# Designing a minibinder against the CHL1 NB-ARC domain

How does a small protein cover a greasy patch bordered by positive charges? This site on the NB-ARC domain of CHL1, an Arabidopsis thaliana disease resistance protein, sets leucines, alanines and a phenylalanine beside several lysines. Nonpolar groups tend to hide from water, while charged ones need either water or a polar partner.

Target sequence: VYDLLALEVNKEVRTIGIWGSAGVGKTTLARYIYAEIFVNFQTHVFLDNVENMKDKLLKFEGEEDPTVIISSYHDGHEITEARRKHRKILLIADDVNNMEQGKWIIEYANWFAPGSRVILISQNKNLLVDAGVMDVYEVRSLRYDEALQVFSHFAFKQPYPPSDFEELAVRAVHLAGFLPLGLRLLGSFLAGKGREEWVAALLKLKAKQGG

Starting binder, 63 residues: DFGNFKTKEEVLAFIDELEYAAENGVDEETREEMQIAILAQLVKEDDPEITRRLLYYFRVLMA

A model of the two together, with the target as the first chain:
């Protein structure tokens, strides 16, 4: 996903799509991406699947610049468009479920400053493509061996766990939900800790997830 | 001490404690407990702004 975002390039507004079956972790992935990259943008917004994304975007513009909120709504398009053109924006729209939503968001984003990024999330790849999204990323859960390799890279700096950590690494992978960002964070947290520290941390982690 | 939050108010209060710890320092045992609590909450958190703040403080507390 980060390759598709091409965050080093500041000459364009870049739109990507994230798609996959219900329950595969699309929203979780999008949240991790949002939280990791928002610092690269002057303005950032995450739209969940609520009715009327247009109204939420208009409210978002008002909250970002309260001195202009009322005039933007009444005098409209020129003032709002000019402000968008001067701001590097991260926009994430979750659960886009019709082509009109997708097209409107893409058209709205045409007024963003170069370097802005738009992420559209949908269960339907064809909806994203038909709305004009050229770069799409499919979210699949990692296979067991792939998840273990990602975790082991961050926890041990090698492709596989040492033999005396294999059972603990399997437990960690399950607690991270087989998701690449979760595997990276948990692996980095456990890196360098001894076996007893792993046991204690994983037990605490499981207990804290029990709610 | 920290974790297994049942309400958004409890999570927001935890974030206030994270902010205080980041500004003032905290002993290693408490720091690790906070980091574990962040990891546990991230798996189940559905509010994007709360997710963003939790990830921020996880990185700050990671030494």
């Amino acid at each position: 996903v980060y390759d598709l975002l091409a965050l080093e390039v500041n000459k364009e507004v870049r739109t990507i799509g994230i798609w996959g079956s219900a329950g595969v972790g699309k929203t979780t992935l999008a949240r991790y991406i949002y939280a990791e990259i928002f610092v690269n943008f002057q303005t950032h917004v995450f739209l969940d699947n609520v009715e009327n994304m247009k109204d939420k975007l208009l409210k978002f513009e008002g909250e970002e610049d309260p001195t202009v909120i009322i005039s933007s709504y009444h005098d409209g398009h020129e003032i709002t468009e000019a402000r968008r053109k001067h701001r590097k924006i991260l926009l994430i729209a979750d659960d886009v479920n019709n082509m009109e939503q997708g097209k409107w968001i893409i058209e709205y984003a045409n007024w963003f400053a170069p370097g802005s990024r738009v992420i559209l999330i949908s269960q339907n790849k064809n909806l994203l493509v038909d709305a004009g999204v050229m770069d799409v990323y499919e979210v699949r859960s990692l296979r067991y061996d792939e998840a273990l390799q990602v975790f082991s890279h961050f926890a041990f700096k090698q492709p596989y766990p040492p033999s005396d950590f294999e059972e603990l690494a399997v437990r960690a992978v399950h607690l991270a939900g087989f998701l690449p960002l979760g595997l990276r964070l948990l692996g980095s947290f456990l890196a360098g800790k001894g076996r007893e520290e792993w046991v204690a941390a994983l037990l605490k982690l499981k207990a804290k997830q029990g709610g | 001490d920290f974790g297994n939050f049942k309400t958004k108010e409890e999570v927001l209060a935890f974030i206030d404690e994270l902010e205080y710890a980041a500004e003032n320092g905290v002993d290693e045992e408490t720091r690790e407990e906070m980091q574990i609590a962040i990891l546990a909450q991230l798996v189940k958190e559905d509010d994007p702004e709360i997710t963003r703040r939790l990830l921020y403080y996880f990185r700050v507390l990671m030494a």

All structures and outcomes here come from computational prediction, not measurement. Each trial alters the working design, meaning the best one so far.

## Trial 1: M62I

Binder Met62, in helix 3, rests against target Ser188 and Phe189. Does M62I weaken the interaction?

Prediction: Yes, the modelled interaction weakens. Ile62 only grazes Phe189, and binder Glu32 and Glu33 lose their salt bridges. The loosened contacts may explain the decline. Methionine stays.

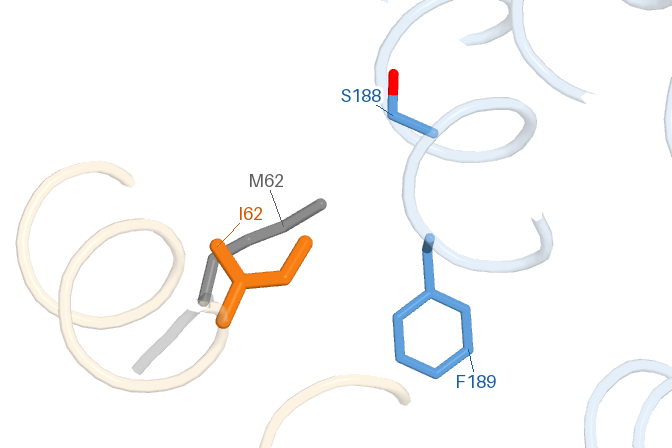
M62I beside target Ser188 and Phe189, with the old side chain gray, the new one orange and target residues blue. Each close-up shows one of several predicted models, with close polar atoms joined by dashes; only those that persist from model to model count as bonds in the text.

## Trial 2: I36L and P48E

Binder Ile36, in helix 2, contacts target Phe189, Ala201, Lys204, Leu205 and Lys208. Binder Pro48, in helix 3, meets target Tyr34 and Phe46. Weaker or stronger: the binder with I36L and P48E?

Prediction: Stronger, as computed. Leu36 keeps all its neighbors except Leu205. Glu48 forms a salt bridge with target Lys26 and a hydrogen bond to Thr27, though it approaches the like-charged Asp94. Either substitution could be responsible, and both carry forward.

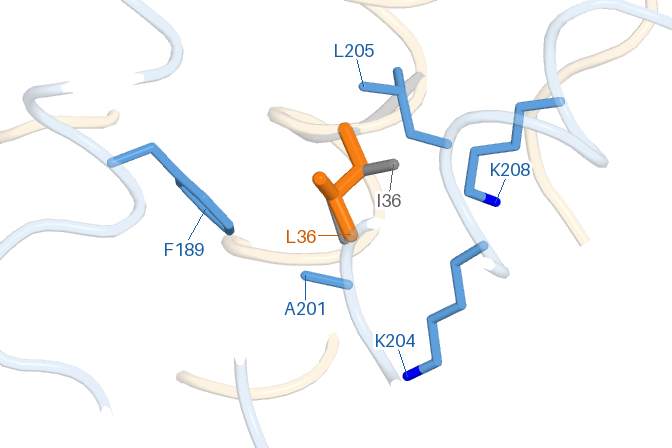
I36L among target Phe189, Ala201, Lys204, Leu205 and Lys208, with the old binder overlaid on the new pose.

## Trial 3: E32W

Binder Glu32, in helix 2, touches target Phe189 and pairs with Lys193. Would E32W make the binder bind any differently?

Prediction: No, essentially no differently. Trp32 lies against target Ala201 and Lys204, perhaps trading the salt bridge for comparable nonpolar contact. Glutamate stays.

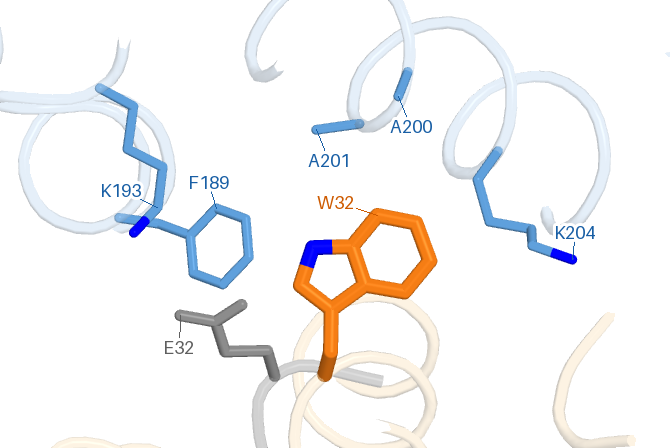
E32W with target Phe189, Lys193, Ala201 and Lys204.

## Trial 4: Q35L and E45I

Binder Gln35, in helix 2, leans on target Phe189, while binder Glu45, in a loop, skims target Gly23. Do Q35L and E45I weaken the interaction?

Prediction: No, the modelled interaction tightens. Leu35 still meets Phe189, Ile45 has no lasting partner, and binder Leu39 and Val43 gain contacts with target Phe189 and Leu179, respectively. Leucine plausibly suits an aromatic ring better than a polar amide does, but its effect is not isolated. Both substitutions are kept.

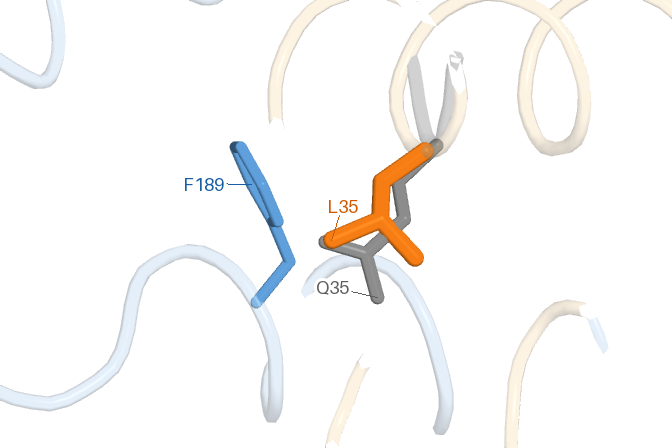
Q35L beside target Phe189.

## Trial 5: K44H and M62V

Binder Lys44, ending helix 2, hydrogen-bonds to the backbone of target Lys208 and touches Gln209. Binder Met62 covers target Ser188 and Phe189. Weaker or stronger: the binder with K44H and M62V?

Prediction: Weaker, as modelled. His44 bonds to the Gln209 backbone instead, and Val62 has no stable contact. Binder Val43 also leaves target Ala176 and Leu179. Valine may be too short at position 62, though histidine could share the blame. Neither is kept.

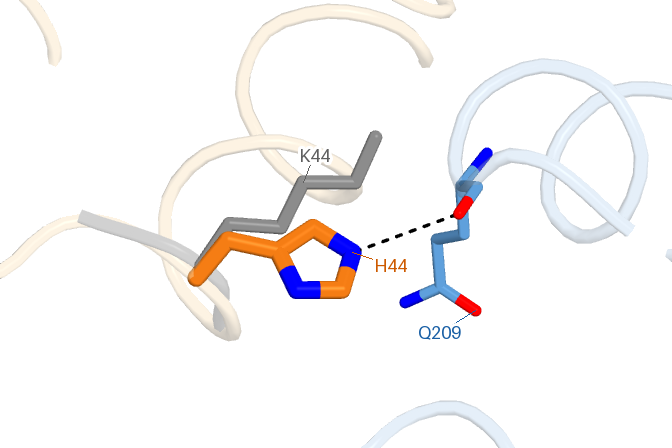
K44H beside target Gln209, with the old binder overlaid on the new pose.

## Trial 6: T51V and F58V

In binder helix 3, Thr51 now brushes target Leu181, and Phe58 sits on target Leu185. Would T51V and F58V change how the working design binds?

Prediction: Yes, it is expected to bind far more weakly. Val51 meets target Ala22, Val58 hardly reaches Leu185, and binder Leu39 loses target Phe189. Removing the large ring may leave a gap, but the two effects cannot be separated. Both substitutions are dropped.

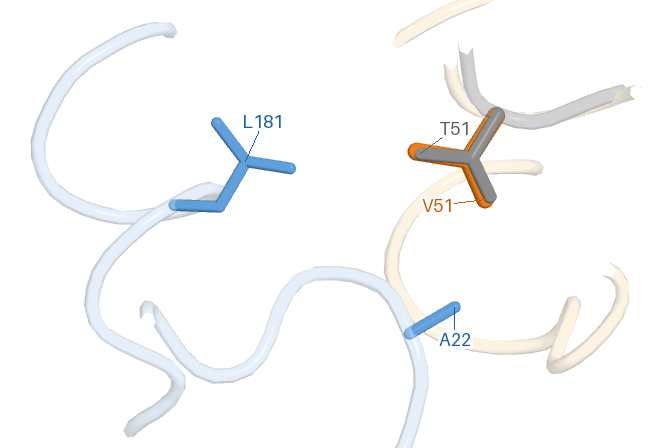
T51V with target Ala22 and Leu181, the old binder overlaid on the new pose.

## Trial 7: V43L

Binder Val43, in helix 2, nestles against target Ala176, Leu179 and Gln209. Does V43L weaken the interaction?

Prediction: No, the computed interaction is essentially unaffected. Of those partners, Leu43 retains only Ala176, so extra bulk seems to buy nothing. Valine stays.

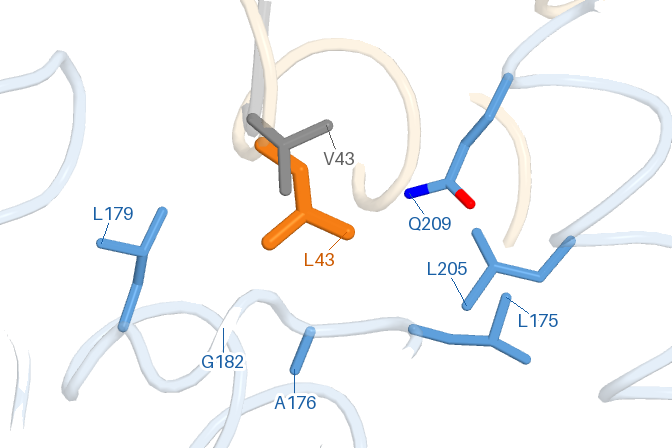
V43L near target Ala176, Leu179 and Gln209, with the old binder overlaid on the new pose.

## Trial 8: L55E

Binder Leu55, in helix 3, contacts target Leu181 and Leu185. Weaker or stronger: the binder with L55E?

Prediction: Stronger, as computed. Glu55 keeps the Leu181 contact, and binder Leu42 now reaches that residue too. Glutamate's methylene groups can lie against leucine, but no salt bridge appears, and the contacts do not fully explain the gain. L55E joins the working design.

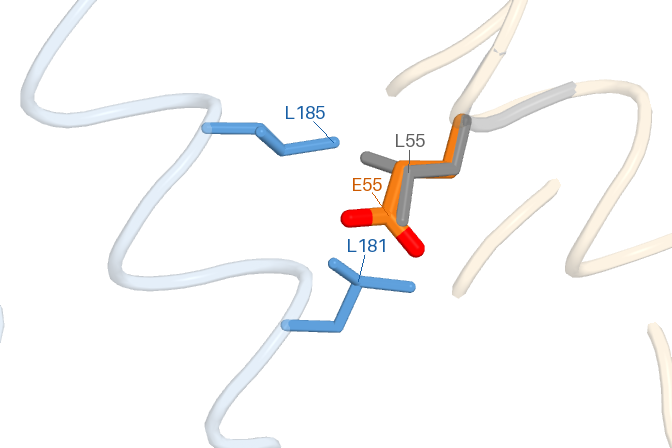
L55E beside target Leu181 and Leu185, with the old binder overlaid on the new pose.

## Trial 9: V43S

Binder Val43 still touches target Ala176, Leu179 and Gln209. Would V43S alter binding?

Prediction: No, essentially no change is expected. Ser43 hydrogen-bonds to Gln209, which may offset the lost nonpolar contact. Valine remains.

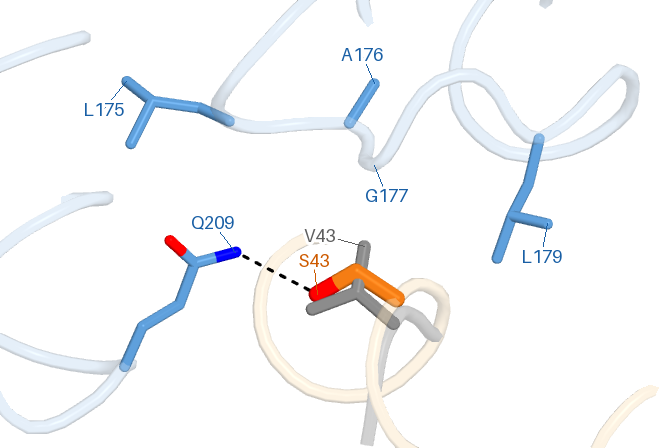
V43S near target Ala176, Leu179 and Gln209.

## Trial 10: L36I and R59K

Binder Leu36 contacts target Phe189, Ala201, Lys204 and Lys208, while binder Arg59, in helix 3, grazes target Leu185. Do L36I and R59K weaken the interaction?

Prediction: No, the modelled interaction holds about steady. Ile36 exchanges Ala201 for target Leu205, and Lys59 stays at the fringe of Leu185. Binder Glu55 gains a salt bridge to target Arg184 as binder Glu33 loses one to Lys204, possibly an even trade. Neither substitution is kept.

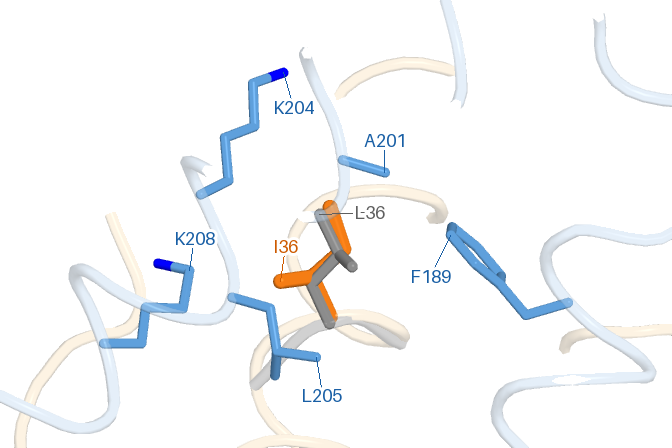
L36I among target Phe189, Ala201, Lys204, Leu205 and Lys208.

## Trial 11: L35V

Binder Leu35 rests on target Phe189. Weaker or stronger: the binder with L35V?

Prediction: Neither. Val35 also reaches the ring, suggesting that a smaller nonpolar group suffices. Leucine stays.

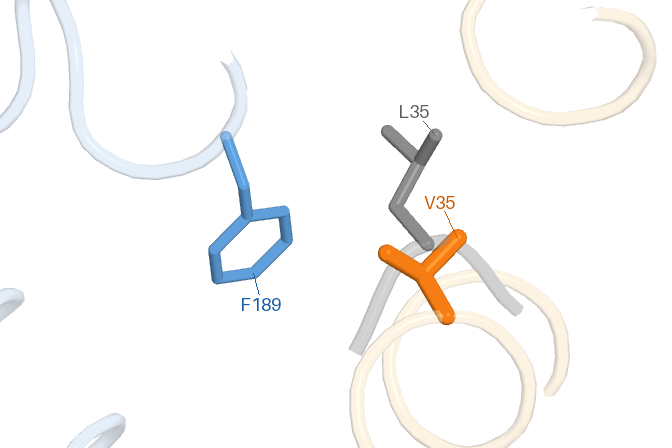
L35V beside target Phe189.

## Trial 12: K44Q and M62L

Binder Lys44 engages the target's Lys208 backbone and Gln209, and binder Met62 lies on target Phe189. Would K44Q and M62L make the binder bind differently?

Prediction: No, computed binding is about the same. Gln44 only skims those two partners, while Leu62 covers target Ser188 and Phe189. A new hydrogen bond from binder Asn4 to the backbone of target Gly211 may compensate. The working design is unchanged.

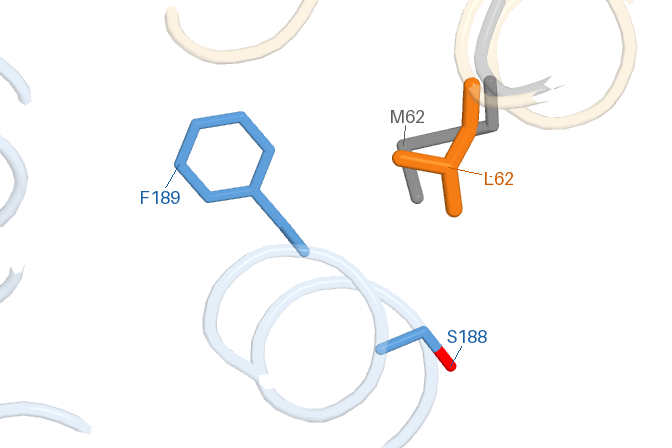
M62L beside target Ser188 and Phe189.

## Trial 13: M62I

Binder Met62 contacts target Phe189, now in a design that has changed since trial 1. Does M62I weaken the interaction here?

Prediction: No, the modelled interaction is essentially unaffected. This time Ile62 stays against Phe189, suggesting that reaching the ring matters and depends on the surrounding design. Methionine remains.

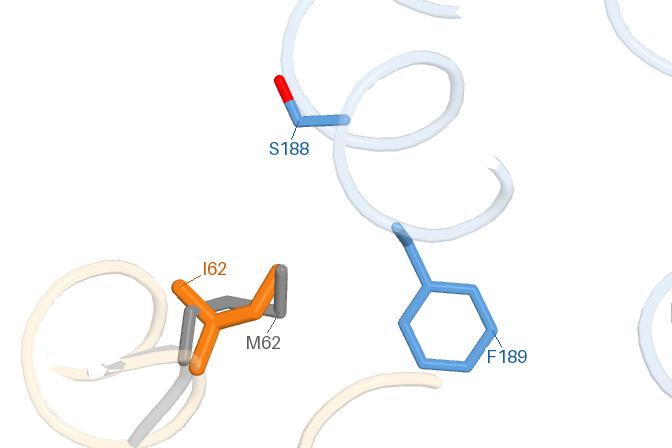
M62I beside target Ser188 and Phe189, with the old binder overlaid on the new pose.

## Trial 14: N4S and K6Q

In the binder's opening loop, Asn4 shares a backbone-to-backbone hydrogen bond with target Lys208, and Lys6 has no lasting target contact. Weaker or stronger: the binder with N4S and K6Q?

Prediction: Neither. Both new residues lack stable partners, but binder Asp1 makes a backbone bond with Lys208, perhaps replacing those lost from binder Asn4 and Phe2. The substitutions are not kept.

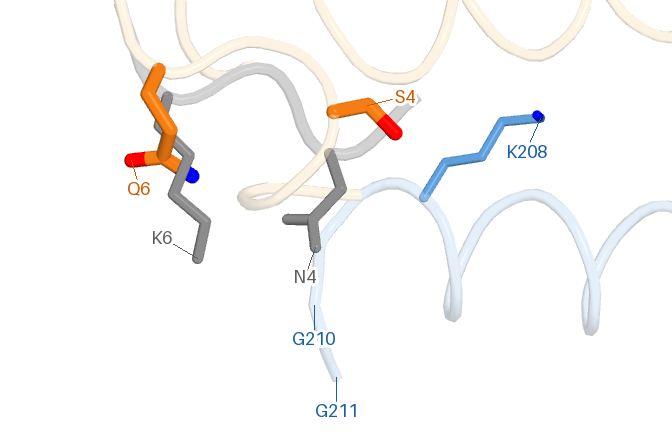
N4S and K6Q with target Lys208, Gly210 and Gly211.

## The final design

The best design emerges from trial 8 and carries Q35L, I36L, E45I, P48E and L55E. It is predicted to bind far better than the start, with a confidently modelled interface.

Final sequence: DFGNFKTKEEVLAFIDELEYAAENGVDEETREEMLLAILAQLVKIDDEEITRRLEYYFRVLMA

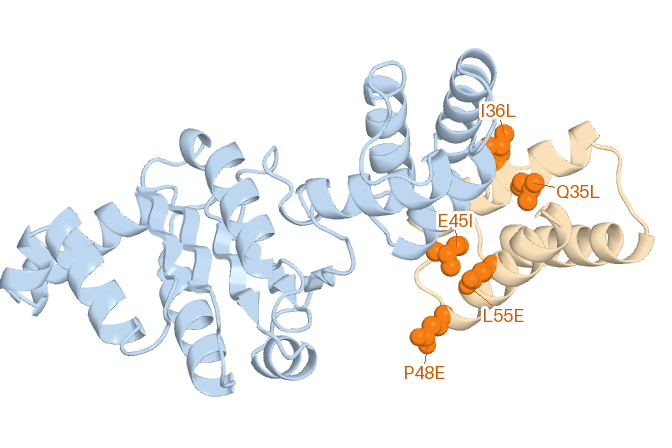
The final complex, with the target pale blue, the binder pale orange and side chains that differ from the start as orange spheres.

## What this target wants

The predictions favor a nonpolar face on binder helix 2. Leu35, Leu36 and Leu39 gather around target Phe189, while binder Leu42 and Val43 extend the face toward target Leu181 and Leu179. Position 35 tolerates valine, 36 appears to accept isoleucine, and 43 takes leucine or serine.

On binder helix 3, they favor Phe58 against target Leu185, glutamate over leucine at 55, and a nonpolar residue at 62 that reaches Phe189. At the rim, binder Glu32 and Glu33 pair with target lysines, although Glu32 is replaceable, and the opening loop bonds to target Lys208 through its backbone.

The predictions argue against valine at binder position 62 and especially 58, with the caveat that each is tested only alongside another substitution. Isoleucine at 62 is a risk wherever it loses its hold on the target's ring.